A tyrosine that both binder helices reach is the landmark of this site on the Retrotransposon Copia-like N-terminal domain-containing protein from Sesamum. All structures and outcomes here are computed, so experiments could tell a different story.

Target: MAEKEEKPSKQKKVMEELETMKLQASDNPGMSLVSSLLNGKNYLPWSRSIRIALGAKMKLGFINGKSQKPNEDSDEYEQWVRNDCMVTSWILNSISKEIVETFLYVNSARELWTELETHFGESNGPLEYQIQREIAFASQENLSISTYYAKLKRLWDELAFHKPIPQCECGASKILADMNLSNQLMQFLMGLHESFDHVRNQILLMEPLPSVNKAYSMVLRVEKQREVHFEVTNSI

Starting 80-residue minibinder: DLEEDLEEVAEKLEETAENLKEAAKEFKEAYQKYKKSGGGSGSEARELKRALRMLQMKMLRFQQVLQVLQMLMQMIQAQQ

The two are predicted to dock like this:
């Protein structure tokens, strides 16, 4: 038994890792984590229940990547493997017999989770298609500027909720966000009725290009000026 | 239903392609006027910048419709 005297912060980190590797007496590989087995129709509620159950057992790290596989030569390797096998077994027992055979040959809980997400997690594809189609077809037509902008704003917010820009510290997140905002301006301008061609051209000449909010305010002002001008002209 | 969407998206793609082609012609014309004016910072330069940004806007719409078509084709293939 090798015992090492470590600094307090190192000892706390090692003890935390040991705590997540603990298995309770009630933990057995034959148990199911959920009452309703995965059947191909219930992935979203099923996956949420699995994450909650694994979180309660302090094993969530085996499916979200935070409990990384240690070096095979390390002292931690065998205990990690036991936990990974246990989590894998629990998830497999939470899948209906009709579909579980597709997933029996995975090599880790993380791989199993990734395969399940790939196989069943495409439930948002038709929704994303619908949102993207509505944006690409968006046109003011007979709508007021405020109604047209509100329609686009709703679609942009829905898309961002379902396809958020990945966050990273490398600066790529800022570049992607700026590109997305520039695209929103262009989408707004493209759908404007032709009667707004003049203000659209004014906006396209600005340096730098304005935010979509500023462009909206400019177009809205033109719409209101037409209402006032029309009233003055007809009063003669 | 997906087949009806395919027809609508294909028609939209054709429309955006024609709009893009027309914007490219307008850009080329603006560039030729800019060259004839000597390439300064006058009204021809402003028109060239406007034409370029209009071209970029039409290109974005075409690319967005193409992306929608690709997603639709994947959904149709998954039904088979």
């Amino acid at each position: 038994m090798a015992e090492k005297e470590e600094k307090p912060s190192k000892q706390k980190k090692v003890m935390e890792e040991l705590e997540t590797m603990k298995l309770q007496a009630s933990d057995n590989p034959g148990m199911s984590l959920v009452s309703s087995l995965l059947n191909g129709k219930n992935y979203l509620p099923w996956s949420r229940s699995i994450r909650i159950a694994l979180g309660a057992k302090m094993k969530l790290g085996f499916i979200n990547g935070k409990s990384q596989k240690p070096n095979e030569d390390s002292d931690e390797y065998e205990q990690w493997v036991r936990n990974d096998c246990m989590v894998t077994s629990w998830i497999l027992n939470s899948i209906s017999k009709e579909i579980v055979e597709t997933f029996l040959y995975v090599n880790s809980a993380r791989e199993l989770w990734t395969e399940l997400e790939t196989h069943f997690g495409e439930s948002n594809g038709p929704l994303e298609y619908q949102i993207q189609r509505e944006i690409a077809f968006a046109s003011q037509e007979n709508l007021s500027i405020s109604t047209y902008y509100a329609k686009l704003k709703r679609l942009w917010d829905e898309l961002a909720f379902h396809k958020p820009i990945p966050q990273c510290e490398c600066g790529a997140s800022k570049i992607l966000a700026d590109m997305n905002l520039s695209n929103q301006l262009m989408q707004f301008l493209m759908g404007l009725h032709e009667s707004f061609d003049h203000v659209r051209n004014q906006i396209l000449l600005m340096e730098p290009l304005p935010s979509v909010n500023k462009a909206y305010s400019m177009v809205l002002r033109v719409e209101k000026q037409r209402e006032v001008h029309f009233e003055v002209t007809n009063s003669i | 239903d997906l087949e009806e969407d395919l027809e609508e998206v294909a028609e939209k793609l054709e429309e955006t392609a024609e709009n893009l082609k027309e914007a490219a012609k307008e850009f080329k014309e603006a560039y030729q006027k800019y060259k004839k004016s000597g390439g300064g910072s006058g009204s021809e330069a402003r028109e060239l910048k406007r034409a370029l940004r209009m071209l970029q806007m039409k290109m974005l719409r075409f690319q967005q419709v193409l992306q929608v078509l690709q997603m639709l084709m994947q959904m149709i293939q998954a039904q088979q």

That tyrosine is Tyr129; every residue mentioned with a number above 100 is the target's. The binder's first helix meets Tyr129, Arg133 and Phe137. Its second runs from Leu204 and Leu205, across Met186 and Met190, to Tyr129 and Pro126. Each round changes the parent, the best design so far, and is compared with it.

Round 1, p.Lys12Val/p.Arg53Glu/p.Met54Ala/p.Gln67Glu, is predicted to weaken binding greatly. In the parent, Arg53 hydrogen-bonds to the target backbone at Leu204 and Met206 and forms a salt bridge with Glu207. Glu53 retains only packing against Leu204, and plausibly repels Glu207. Val12 still meets Phe137, while positions 54 and 67 lose faint contacts, so the cost may be shared.

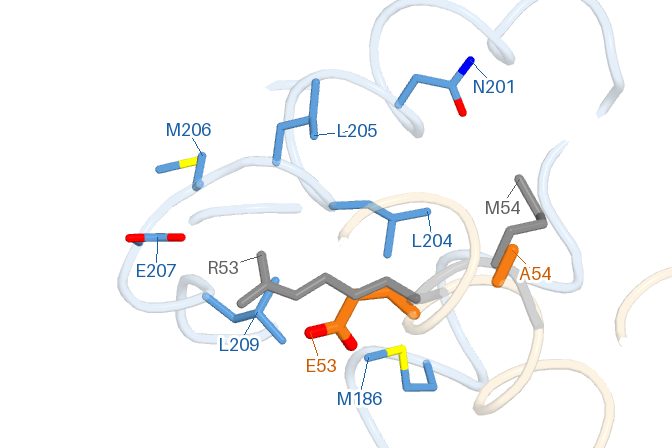
p.Arg53Glu/p.Met54Ala near Leu204, Met206 and Glu207, with old side chains gray, new ones orange and target residues blue. Only one of the repeated predictions is pictured each time, with dashes for its possible hydrogen bonds; some don't hold up in repeat predictions, and the text doesn't count them.

In round 2, p.Gly42Lys/p.Arg53Tyr/p.Gln67Leu/p.Leu72Val, the modelled interface deteriorates. Tyr53 trades the arginine's polar bonds for a seat against target Met186, Leu204 and Leu209, and binder Arg50 loses its bond to Asn201. Leu67 settles against Gln132, Val72 stays on Tyr129, and loop residue 42 remains off the interface. The lost bonds may matter, but no change is isolated.

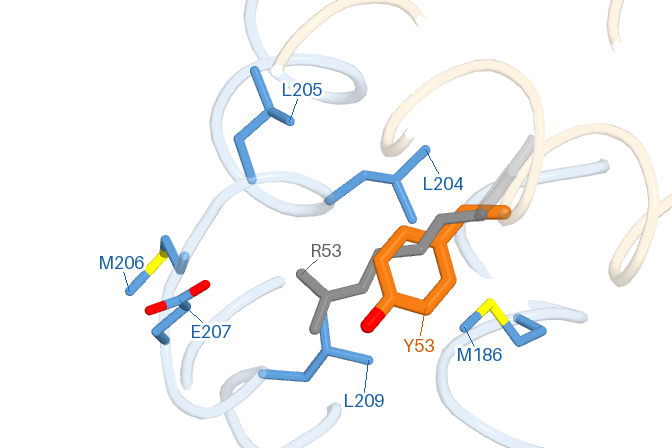
p.Arg53Tyr among target Met186, Leu204, Glu207 and Leu209.

Round 3 brings p.Val9Met/p.Lys12Leu/p.Arg53Tyr/p.Gln64Asn and is predicted to be very damaging. Met9 and Leu12 still cover target Phe137, but here Tyr53 rests only on Leu204. The shorter Asn64 hardly reaches Gln187, and binder Met57 leaves Leu189, suggesting a looser fit along the second helix.

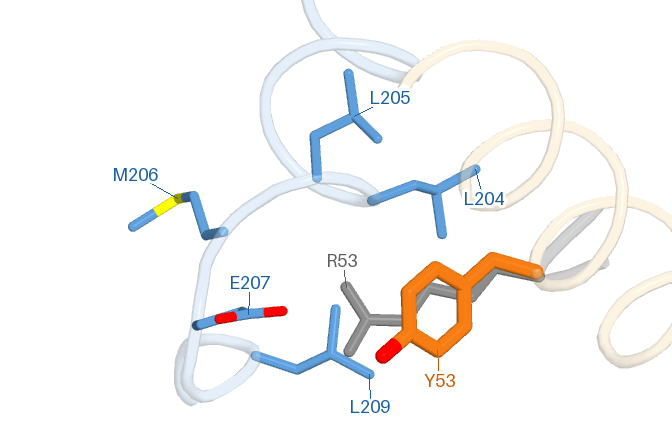
p.Arg53Tyr beside target Leu204, Glu207 and Leu209.

Round 4, p.Lys49Ile/p.Met57Val/p.Leu60Ser/p.Arg61Val, is predicted to diminish binding. The middle of the second helix loses reach: Val57 keeps target Met186 and Met190 but misses Leu189 and Arg200, Ser60 only grazes Asn183 and Met186, and Val61 cannot make the arginine's hydrogen bond to the Ala136 backbone. Ile49 gives up slight contacts. This central patch seems to need longer side chains.

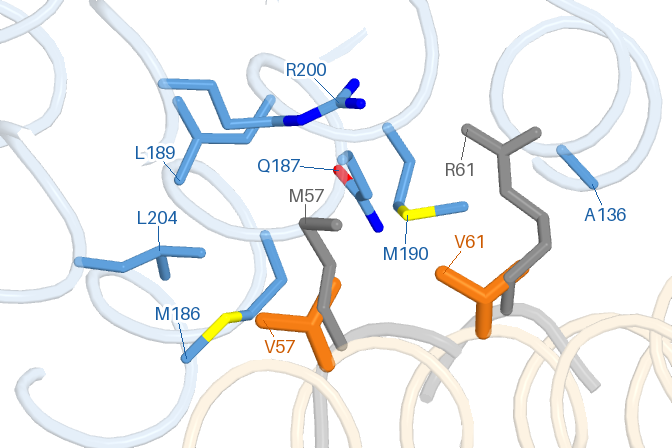
p.Met57Val/p.Arg61Val with target Ala136, Met186, Leu189, Met190 and Arg200.

The changes in round 5, p.Arg50Glu/p.Leu60Gln/p.Met71Leu/p.Met75Ile, are predicted to impair binding. Leu71 and Ile75 preserve the packing around target Tyr129, and Gln60 adds a hydrogen bond to Asn183, whereas Glu50 loses Asn201. That loss, or a polar amide against Met186, could be responsible; the contacts do not settle it.

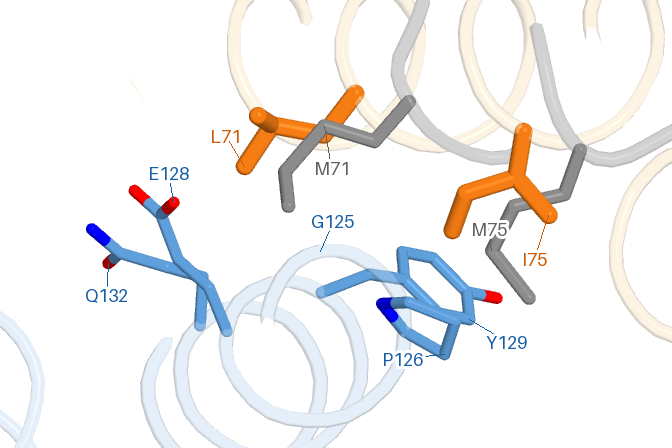
p.Met71Leu/p.Met75Ile with target Pro126, Glu128, Tyr129 and Gln132.

With p.Arg50Lys/p.Arg53Trp/p.Val68Gly/p.Met71Asp in round 6, the modelled interface deteriorates sharply. The binder cannot be placed reliably, so there are no new contacts to read. In the parent, Val68 and Met71 lie against target Tyr129 and Gln132. Glycine and aspartate would remove much of that nonpolar cover, and glycine also tends to destabilize helices.

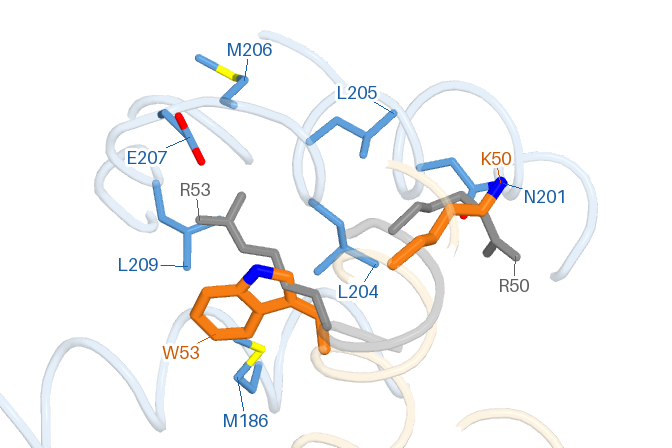
p.Arg50Lys/p.Arg53Trp with target Asn201, Leu204, Leu205 and Glu207.

Round 7, p.Leu6Glu/p.Arg50Ile, is predicted to strengthen binding. Ile50 gives up the hydrogen bond to target Asn201 but still lies against that residue and Leu205. Binder Met54 now packs against Arg200 and Leu204, and Met57 also reaches Leu204. A compact hydrophobic side chain may let the helix sit more snugly, although Glu6, off the interface, could contribute indirectly. Both changes enter the parent.

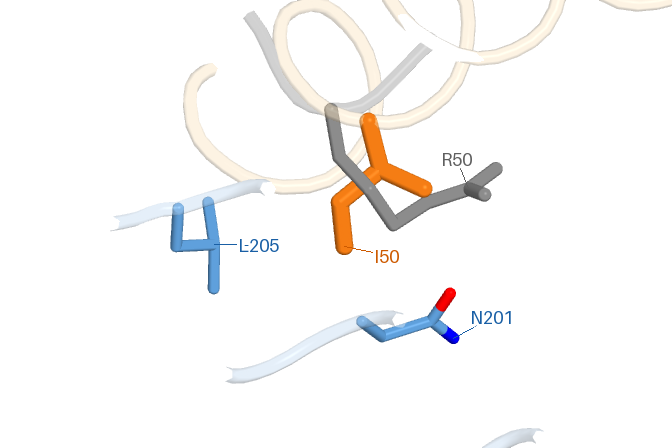
p.Arg50Ile beside target Asn201 and Leu205.

Round 8 introduces p.Asp5His/p.Val9Thr/p.Lys49Leu/p.Ile50Pro, which is predicted to impair binding severely. The parent's Lys49 bonds to the target backbone at Leu205 and pairs with Glu207; leucine can do neither. Pro50 loses Asn201 and probably distorts the helix, consistent with binder Arg46 leaving Leu205 and Met54 leaving Leu204. His5 keeps the bond to Tyr129, while Thr9 exchanges Phe137 packing for a bond to Arg133.

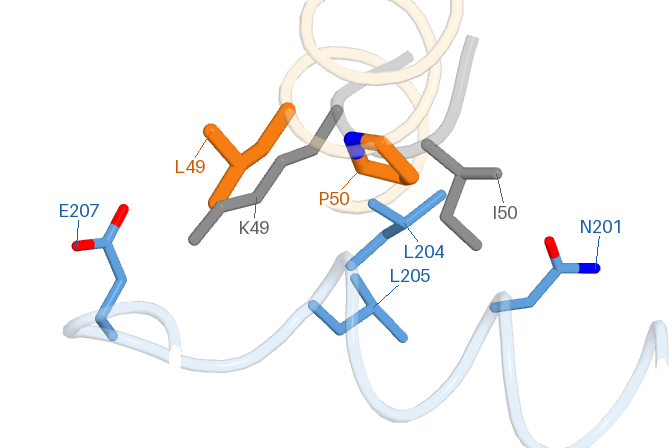
p.Lys49Leu/p.Ile50Pro near target Asn201, Leu204, Leu205 and Glu207.

In round 9, p.Arg46Leu/p.Ile50Thr/p.Met57Gly/p.Arg61Tyr is predicted to be damaging. Gly57 leaves almost nothing against target Met186 and Met190. Tyr61 preserves the backbone bond to Ala136 but also leaves Met190, and binder Met54's new contact there apparently fails to compensate. Leu46 holds on to Leu205, while Thr50 loses it.

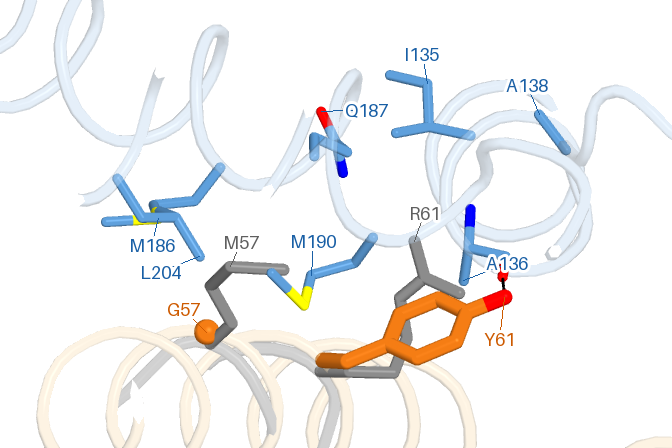
p.Met57Gly/p.Arg61Tyr with target Ala136, Met186, Met190 and Leu204.

Round 10, p.Lys12Tyr/p.Leu72Val, leaves predicted binding essentially unchanged. Tyr12 lies on target Phe137, as the lysine does, and adds a hydrogen bond to the Ala136 backbone; the smaller Val72 still reaches Tyr129. The extra bond brings the pair no evident gain, and the parent stays.

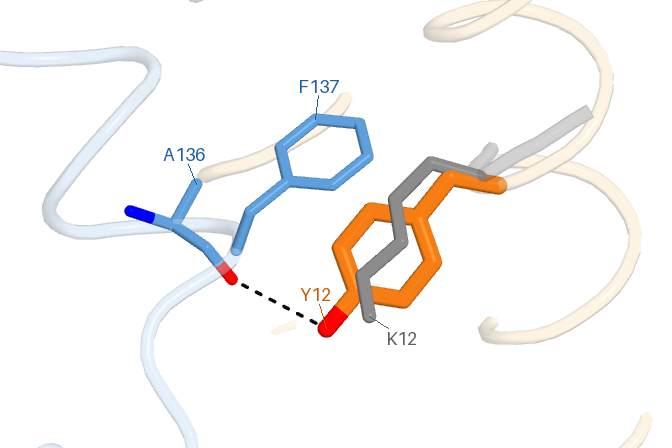
p.Lys12Tyr beside target Ala136 and Phe137.

Round 11's p.Arg46Lys/p.Leu72Val is predicted to be tolerated, without benefit. Both changes are conservative: Lys46 offers target Leu205 an aliphatic stem much like arginine's, and Val72 again meets Tyr129. The parent is retained.

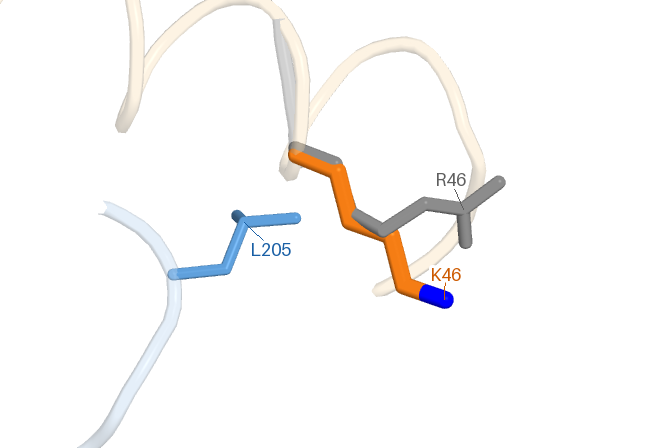
p.Arg46Lys next to target Leu205.

With p.Lys12Phe/p.Arg53Tyr in round 12, the modelled interface holds about level. Phe12 stays on target Phe137, and Tyr53 sits against Met186, Leu204 and Leu209. Ring packing may offset the arginine's lost polar bonds, though Phe12 could share in that balance. The parent stands.

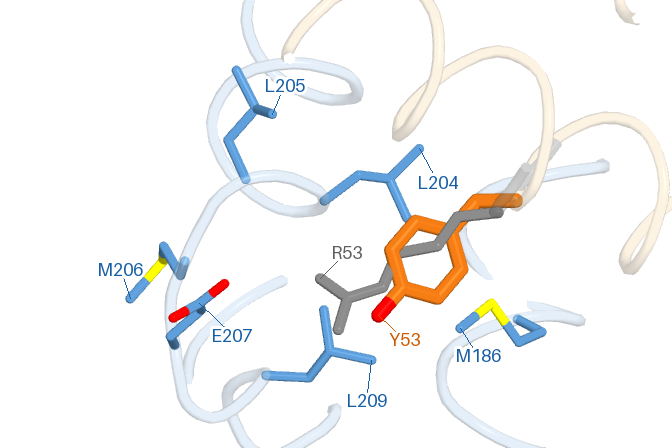
p.Arg53Tyr with target Met186, Leu204, Met206, Glu207 and Leu209.

Round 13, p.Arg53Tyr/p.Gln64Glu/p.Leu72Val/p.Met73Gln, is predicted to boost binding. Tyr53 takes the same hydrophobic seat, Val72 stays on target Tyr129, and Glu64 gains a hydrogen bond to Gln187 while leaving Ala136. Since Tyr53 and Val72 also occur in neutral rounds, the carboxylate's new bond is an attractive explanation. However, Gln73, which makes no lasting target contact, or the combination itself could matter. All four changes are carried forward.

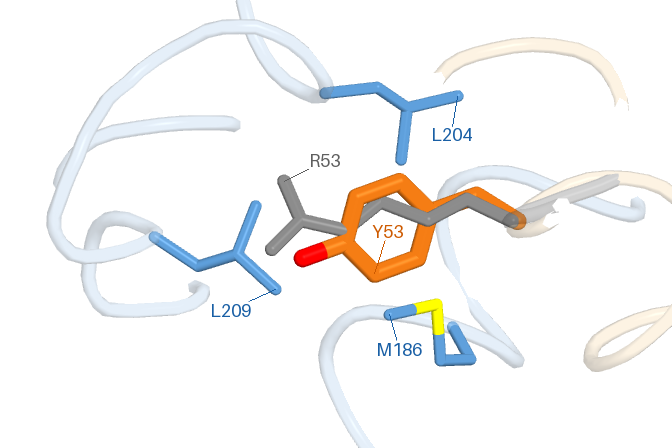
p.Arg53Tyr with target Met186, Leu204 and Leu209, the old binder superposed on the new pose.

In round 14, p.Asp5Tyr/p.Glu8Thr/p.Arg61Met/p.Gln67Thr is predicted to diminish binding substantially. Tyr5 touches target Tyr129 without the aspartate's hydrogen bond, Thr8 loses the salt bridge to Arg133, and Met61 keeps Met190 but loses Ala136 and its backbone bond. Thr67 sheds only a marginal contact. Packing alone seems a poor substitute for this set of polar anchors.

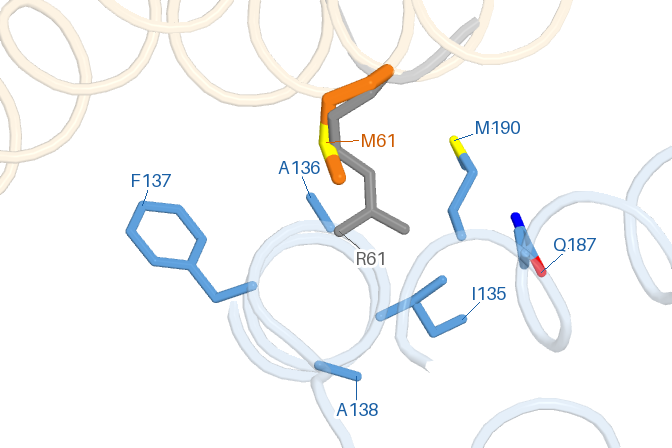
p.Arg61Met near target Ala136, Gln187 and Met190.

Round 15, p.Asp5Met/p.Ile50Leu/p.Gln70Arg/p.Met71Lys, is predicted to weaken binding. The binder adopts a different pose, with Leu50 on target Tyr105 and Arg70 on Cys168, while Met5 and Lys71 have no stable partners. Both Asp5 and Met71 hold Tyr129 in the parent, so replacing them together may release the original arrangement.

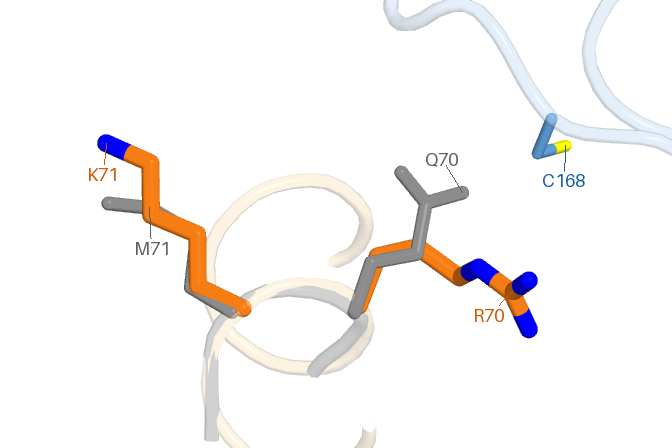
p.Gln70Arg/p.Met71Lys with target Cys168, the old binder superposed on the new pose.

The best design comes from round 13 and carries p.Leu6Glu/p.Arg50Ile/p.Arg53Tyr/p.Gln64Glu/p.Leu72Val/p.Met73Gln. Its interface is modelled with confidence, and it is predicted to bind better than the starting design.

Final sequence: DLEEDEEEVAEKLEETAENLKEAAKEFKEAYQKYKKSGGGSGSEARELKIALYMLQMKMLRFQEVLQVLQMVQQMIQAQQ

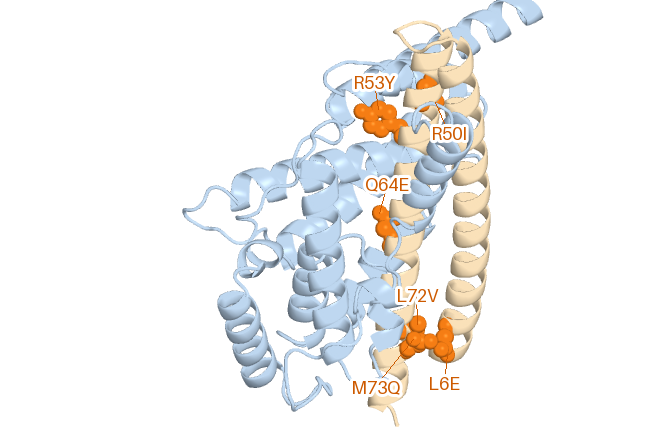
The whole final complex, with the target pale blue, the binder pale orange and side chains that differ from the start as orange spheres.

The predictions favor a hydrophobic face on the binder's second helix: Ile50 against target Asn201 and Leu205, long nonpolar Met57 and Leu60 over the Met186 and Met190 patch, and Val68, Met71 and Met75 around Tyr129. Position 53 can use either arginine's polar bonds or tyrosine's packing. They also favor specific polar partners, pairing binder Asp5 with Tyr129, Glu8 with Arg133, Lys49 with Glu207, Arg61 with the Ala136 backbone and Glu64 with Gln187. There is latitude for an aromatic ring at 12, lysine at 46 and valine at 72.

The things to avoid are inferred from combined changes: short side chains at 57 and 60, acids at 50 or 53, proline or glycine within the second helix, charged residues at 71, and loss of the polar anchors.